# Editing a minibinder against a bacterial phasin domain-containing protein

The target is a bacterial phasin domain-containing protein.

Target sequence: MTDAKKMAKQMIDFYKTTFDNSFSAMMMLQEQMERMSTMFWGQMTNLPDESKKALLEWTKNYKKGCEEFKKMMDDSFKKLETYFAEGEKPEKAKAV

Starting binder: DDLSEIVEELKVRRVMFLGLFKKPKDFLLFFLSLIKSSSSSSSSDSSKSSSISSQIFSQIRKLEKISKYAEETDSEFMEFLEEVLEEE

This is the structural model for those sequences.
């Protein structure tokens, strides 16, 4: 049982790392998009100010939504970790 | 709770995660259409528009690569969890 639980923990850790990397990369791309759009908006004189404000508000709301989603995923990871750790509680009692 | 409930929660949340990649792609495509519309009015803007369009396509490709990587790693993990459930 310990080897199967150890494998599950390793797979959870791998998935957490992969998720964190993918999420961070997406957020970095979002920041690059903001910088690019701000730079080009300054160079393009025919775009209305309302479009600039809408874009900035959209990115703000999107980032907030992404942060809330990250918390939800972290909660799910915690449940998985607890599930497999609780399966080890009888082994901890024996070890003592 | 039991592993089955956690797995179902993750399935829903994973679909939401993959959906998060769609929003930046939609934004980039919208931005490209604005630039294309703007560039048709001036030759100077046309040169800037070509450079901006190339950068936008590069960002879309990066986004698609990250999305594909995330989808593949999720599929591997969900297969592992389903195997664990079957052995239970």

All structures and binding changes described here are computed predictions, not experimental observations.

## Step 1: p.Leu20Phe, p.Gln59Met, p.Phe80Arg

Together these edits leave predicted affinity about the same. Binder Phe20 trades target Met26 for Gly65 and added contact with Tyr62. Met59 gives up a hydrogen bond to target Gln32 but lies against Leu29, Met33 and Met36, while Arg80 keeps target Met11 and loses Met7 and Ala8. Nonpolar gains and losses may cancel. The starting design remains the running best.

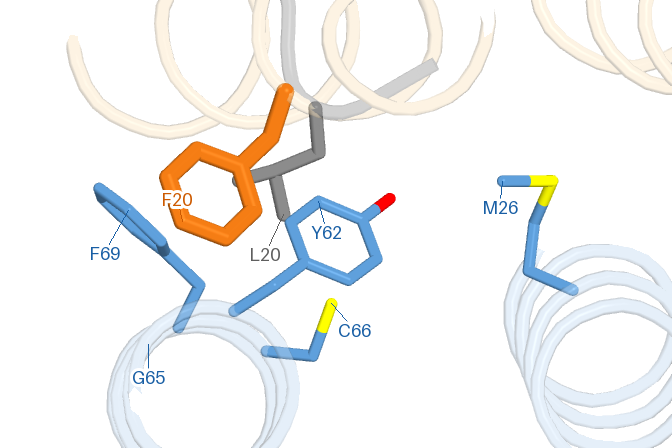
p.Leu20Phe, with the old side chain gray, the new one orange, and target Met26, Tyr62, Gly65, Cys66 and Phe69 blue. In every panel, a dashed line is a polar contact in that particular model; a bond that most other predictions lack is treated as absent in the text.

## Step 2: p.Ala70Gln

The design ranks level with the running best. Binder Ala70 only grazes target Ser22, whereas the longer glutamine reaches it and forms a hydrogen bond. That bond may merely repay the cost of taking both polar groups out of water. The edit is dropped.

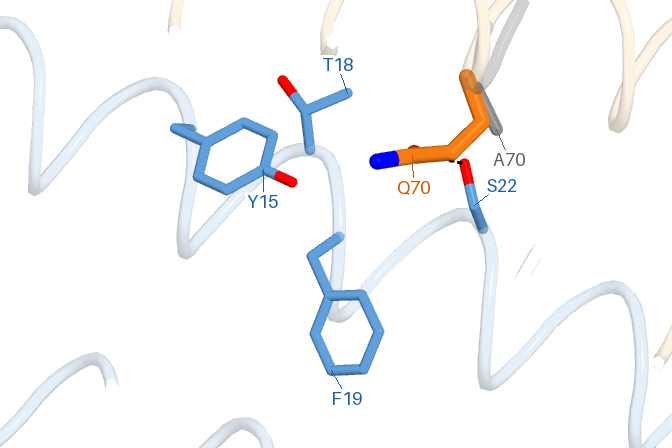
p.Ala70Gln near target Tyr15, Thr18, Phe19 and Ser22.

## Step 3: p.Met16Gln, p.Ser38Ala, p.Glu88Gln

Predicted affinity is higher, and all three edits enter the running best. Binder Gln16 keeps target Phe69 but releases Met72. Ala38 exchanges serine's hydrogen bond to target Asn46 for nonpolar contact with Met44. At the binder's C-terminus, Gln88 hydrogen-bonds to target Tyr83, which the glutamate hardly reached. The gain comes even though binder Arg13 loses its hydrogen bonds to target Met72 and Ser76, and it cannot be assigned to any one edit.

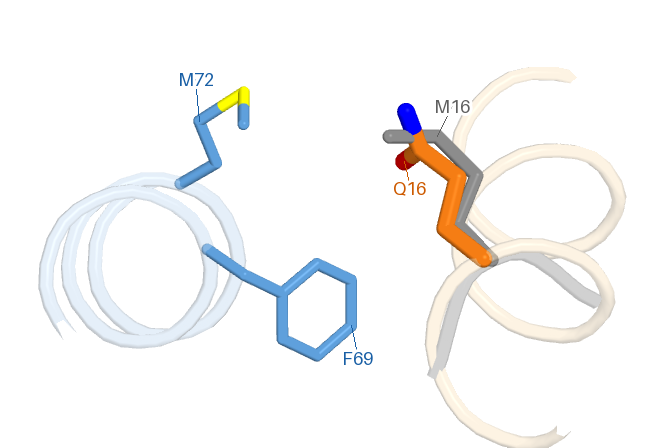
p.Met16Gln beside target Phe69 and Met72.

## Step 4: p.Ile35Val

The ranking is essentially unchanged. Valine is a methylene group smaller than isoleucine, yet it still meets target Phe40, so either branched side chain seems sufficient. The binder keeps Ile35.

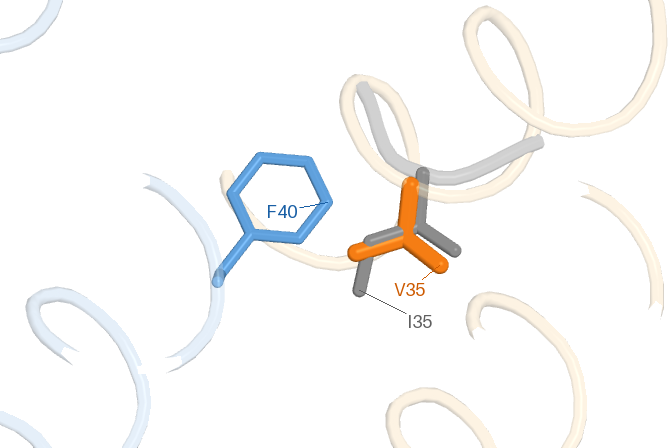
p.Ile35Val beside target Phe40.

## Step 5: p.Phe27Arg, p.Lys62Ala, p.Leu81Lys

This combination ranks far lower and is discarded. Binder Arg27 stays against target Leu55 and Trp58 and hydrogen-bonds to Gln30 and Thr59, but loses Met33. Ala62 still touches target Leu29, as the lysine did. Lys81 has no stable partner, whereas the leucine rested on target Leu80. Putting charges into two hydrophobic sites is a plausible cause, though the edits are not separated here.

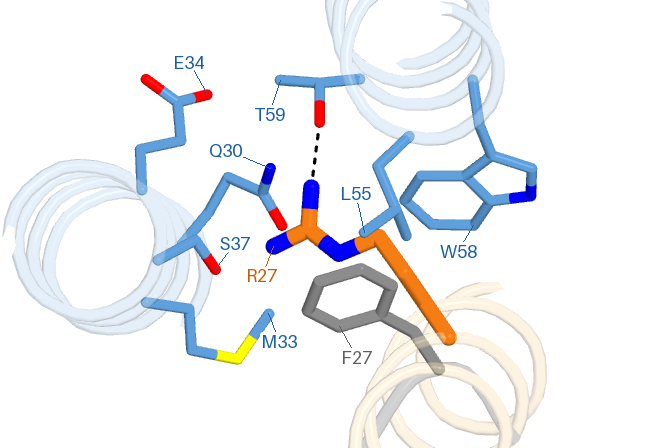
p.Phe27Arg among target Gln30, Met33, Leu55, Trp58 and Thr59.

## Step 6: p.Phe31Leu, p.Leu63Pro, p.Asp74Lys

Predicted affinity is much lower, so none of these edits is kept. Binder Leu31 holds target Phe40 and Trp41 but no longer reaches Met36 or Ser37. Lys74 remains beside target Tyr15 without the aspartate's hydrogen bond. Pro63 keeps target Leu29 and adds Met26, but it sits within the binder's second helix and lacks the backbone NH that helical hydrogen bonding needs. Helix strain and the lost contacts could both contribute.

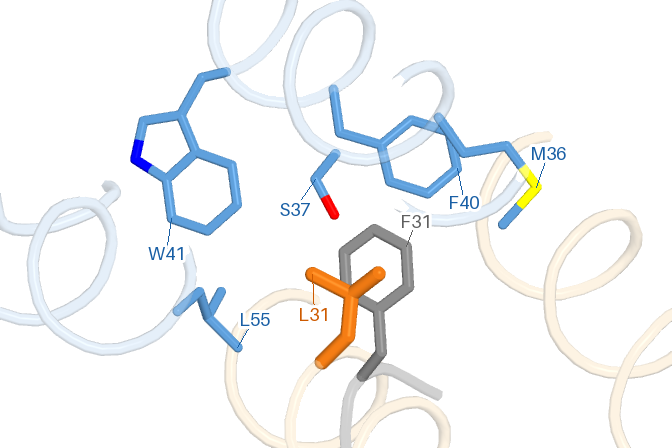
p.Phe31Leu with target Met36, Ser37, Phe40, Trp41 and Leu55.

## Step 7: p.Ile66Phe

With phenylalanine here, the design ranks lower. In the running best, binder Ile66 sits against the small target residues Ser22 and Ala25. The ring keeps Ala25 but shifts from Ser22 to Leu29. A bulky, flat side chain may fit this spot less well than a compact, branched one, and isoleucine stays.

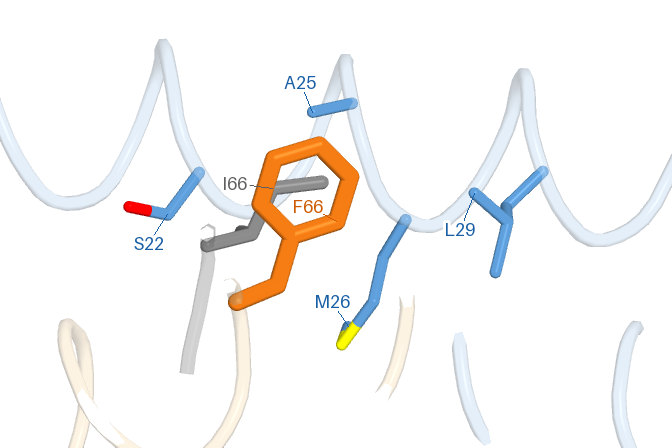
p.Ile66Phe facing target Ser22, Ala25, Met26 and Leu29.

## Step 8: p.Pro24Gln

Predicted affinity is far higher, and the edit joins the running best. Pro24, in the binder's first helix, touches target Met33 and Tyr62 without hydrogen bonding. Glutamine lies along target Gln30 and hydrogen-bonds to Tyr62 and to the backbone of Met26 and Gln30. Nearby, binder Phe17 gains target Ser22 and Phe23. The amide can both donate and accept hydrogen bonds, which probably suits these polar groups, and removing proline may also relieve the helix.

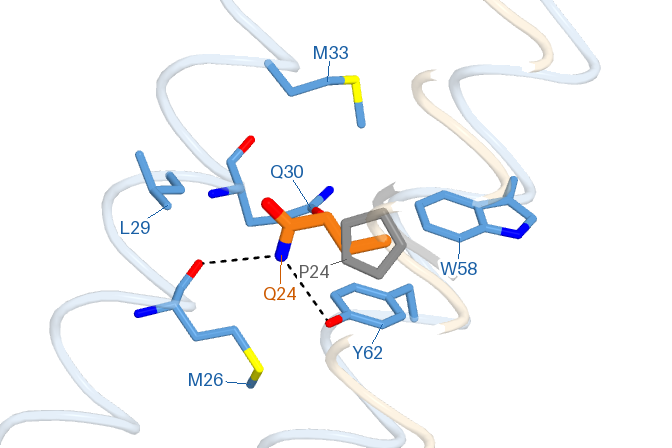
p.Pro24Gln among target Met26, Gln30, Met33 and Tyr62.

## Step 9: p.Ile35Val

On the new running best, this edit again makes little difference to the ranking. Valine preserves the contact with target Phe40, and binder Ala38 picks up target Met44 without evident benefit. The edit is not carried forward.

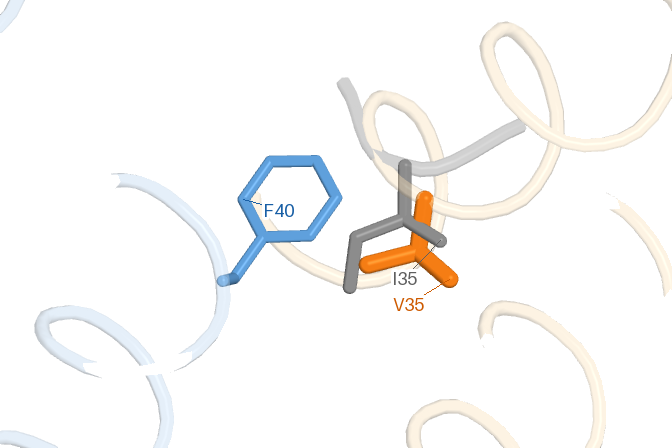
p.Ile35Val and target Phe40.

## Step 10: p.Leu10Phe

Predicted affinity holds about steady. Binder Leu10 touches target Leu80, and the larger ring also reaches the target's Tyr15, Met73, Ser76 and Phe77. Meanwhile binder Leu81 loses target Phe84, which might offset the added coverage. Leucine is retained.

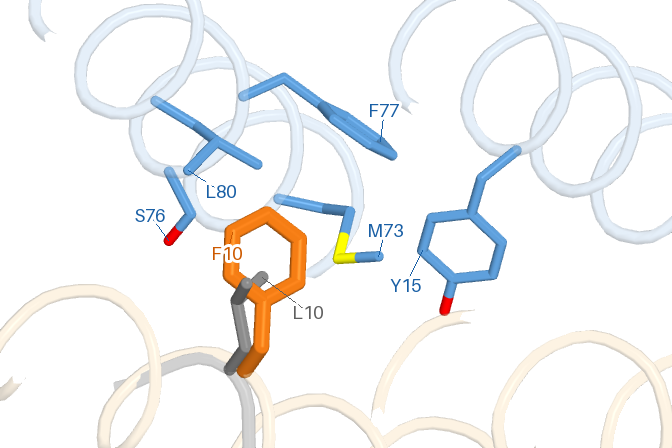
p.Leu10Phe surrounded by target Tyr15, Met73, Ser76, Phe77 and Leu80.

## Step 11: p.Phe31Thr

The variant ranks about the same and is set aside. Binder Phe31 covers target Met36, Ser37 and Phe40, while the small threonine only brushes Trp41. The contacts do not explain why losing so much nonpolar surface is tolerated, but the ring appears dispensable in this design.

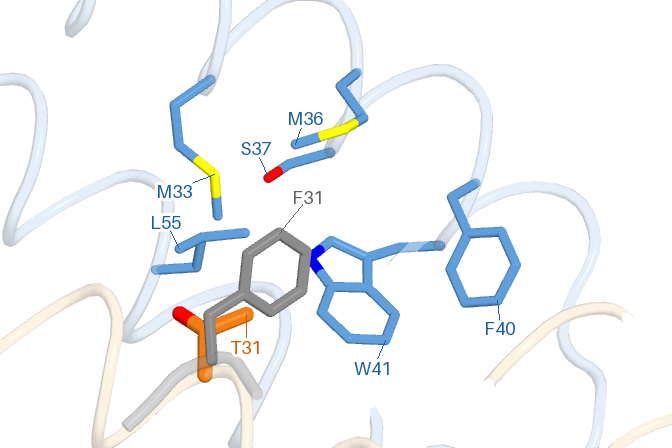
p.Phe31Thr near target Met36, Ser37, Phe40 and Trp41.

## Step 12: p.Asp2Glu

There is no clear change in predicted affinity. Either acid at the start of the binder's first helix touches target Tyr83. The longer glutamate also approaches the negative charge of target Glu86, with no apparent net penalty. The binder keeps Asp2.

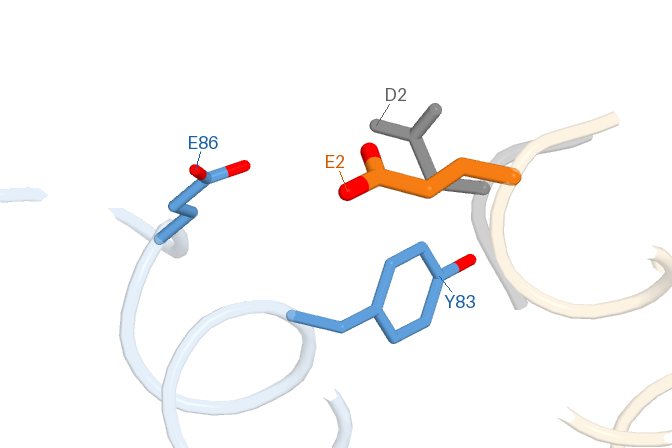
p.Asp2Glu with target Tyr83 and Glu86.

## Step 13: p.Gln24Tyr, p.Gln59Leu, p.Phe77Val

This set ranks alongside the running best and is not adopted. Binder Tyr24 hydrogen-bonds to the target backbone at Leu29 and Gln30, and lays its ring against Met33, Trp58 and Tyr62. Leu59 loses a hydrogen bond to the backbone of target Leu29 but adds contact with Gln32 and Met36. Val77 gives up target Ile12 and Leu80 and gains Phe14. Tyrosine may fill glutamine's role at binder position 24, although opposing effects could be hidden in the combination.

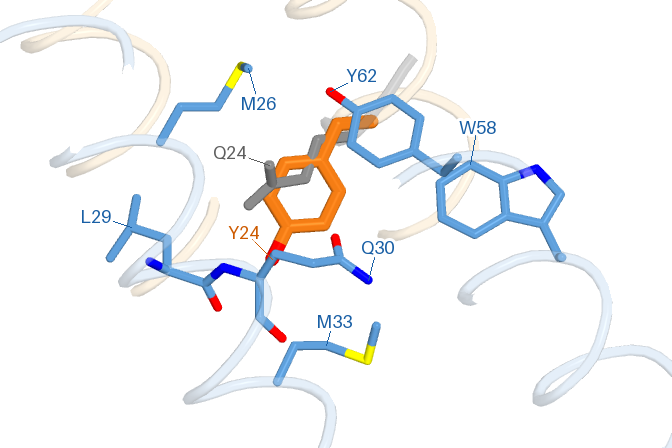
p.Gln24Tyr among target Leu29, Gln30, Met33, Trp58 and Tyr62.

## Step 14: p.Leu34Arg

Predicted affinity stays roughly where it was. Binder Leu34 makes only glancing contact with target Trp41, and arginine is similarly marginal at target Leu47. The position seems peripheral enough for a charge to remain in water. The running best is unchanged.

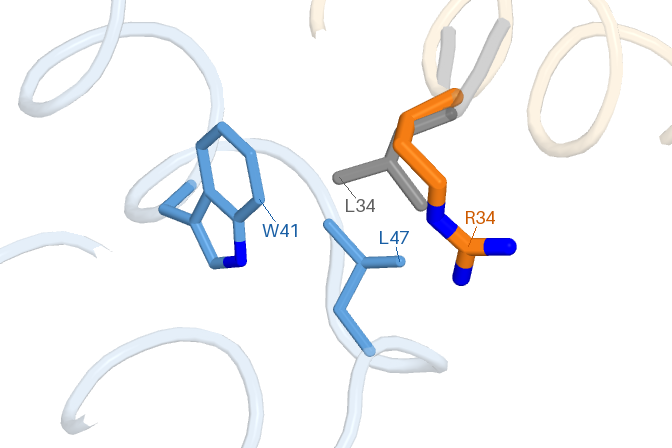
p.Leu34Arg near target Trp41 and Leu47.

## Step 15: p.Leu81Pro

The proline variant ranks lower and is dropped. Binder Leu81 spans target Leu80 and Phe84, whereas proline makes no lasting contact. Its neighbours are affected too: binder Phe77 loses target Leu80, and binder Val84 loses target Phe84. This suggests a weakened hydrophobic patch, perhaps with a distorted helix end, and is consistent with the combination containing lysine here in step 5.

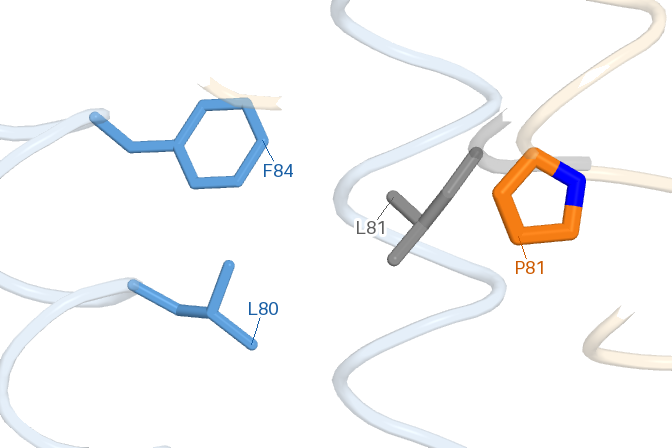
p.Leu81Pro beside target Leu80 and Phe84.

## Step 16: p.Arg13Gln, p.Gln59Asn, p.Leu63Tyr

Predicted affinity is lower, and the edits are not kept. Binder Gln13 preserves arginine's partners and adds a hydrogen bond to the backbone of target Met72. The shorter Asn59 loses target Leu29. Tyr63 adds target Met26 and bonds to the Gln30 backbone, while binder Gln24 loses its bonds to the target backbone and bonds to the Gln30 side chain instead. Tyrosine may compete with Gln24, but no edit is tested alone.

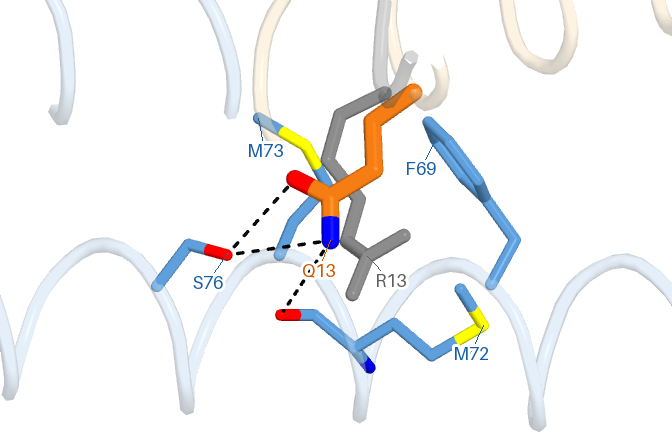
p.Arg13Gln facing target Phe69, Met72, Met73 and Ser76.

## The resulting design

The best design overall comes from step 8. It carries p.Met16Gln, p.Pro24Gln, p.Ser38Ala and p.Glu88Gln, ranks far higher than the start, and has a confidently predicted interface.

Final binder: DDLSEIVEELKVRRVQFLGLFKKQKDFLLFFLSLIKSASSSSSSDSSKSSSISSQIFSQIRKLEKISKYAEETDSEFMEFLEEVLEEQ

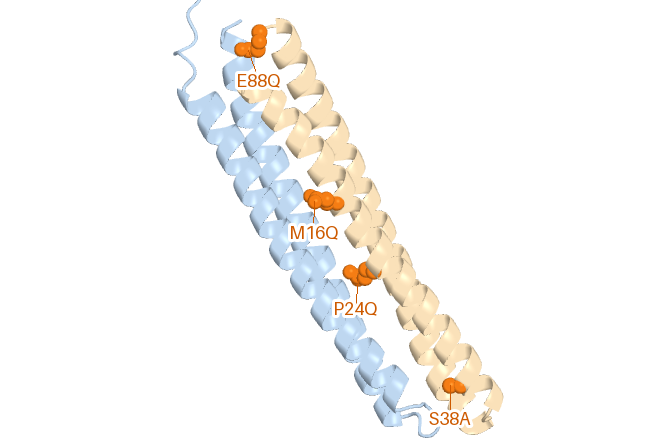
The final complex, with the target pale blue, the binder pale orange, and side chains that differ from the start as orange spheres.

## What this target wants from a binder

The predictions favor two helices presenting a long hydrophobic face. On the first, binder Phe17 and Leu20 cover target Met26 and Phe69, and binder Phe27 meets target Met33, Leu55 and Trp58. On the second, binder Leu63 and Ile66 lie against target Leu29, with isoleucine preferred to phenylalanine at 66. Binder Phe77 and Phe80 share target Met11, and binder Leu81 supplies a nonpolar partner for target Leu80 and Phe84.

Within that face, the clearest preference is for glutamine over proline at binder position 24, where it can hydrogen-bond to target Tyr62 and the backbone around Gln30. Binder Gln16, Ala38 and Gln88 are favored as a set. Binder positions 2, 10, 31, 34, 35 and 70 tolerate the single edits tried, and extra contacts alone do not ensure higher predicted affinity.

The predictions disfavor proline in the contacting helical stretches. Less certainly, because the evidence comes from combined edits, they also disfavor charges at binder positions 27 and 81, and changes that disturb the hydrogen bonds of binder Gln24.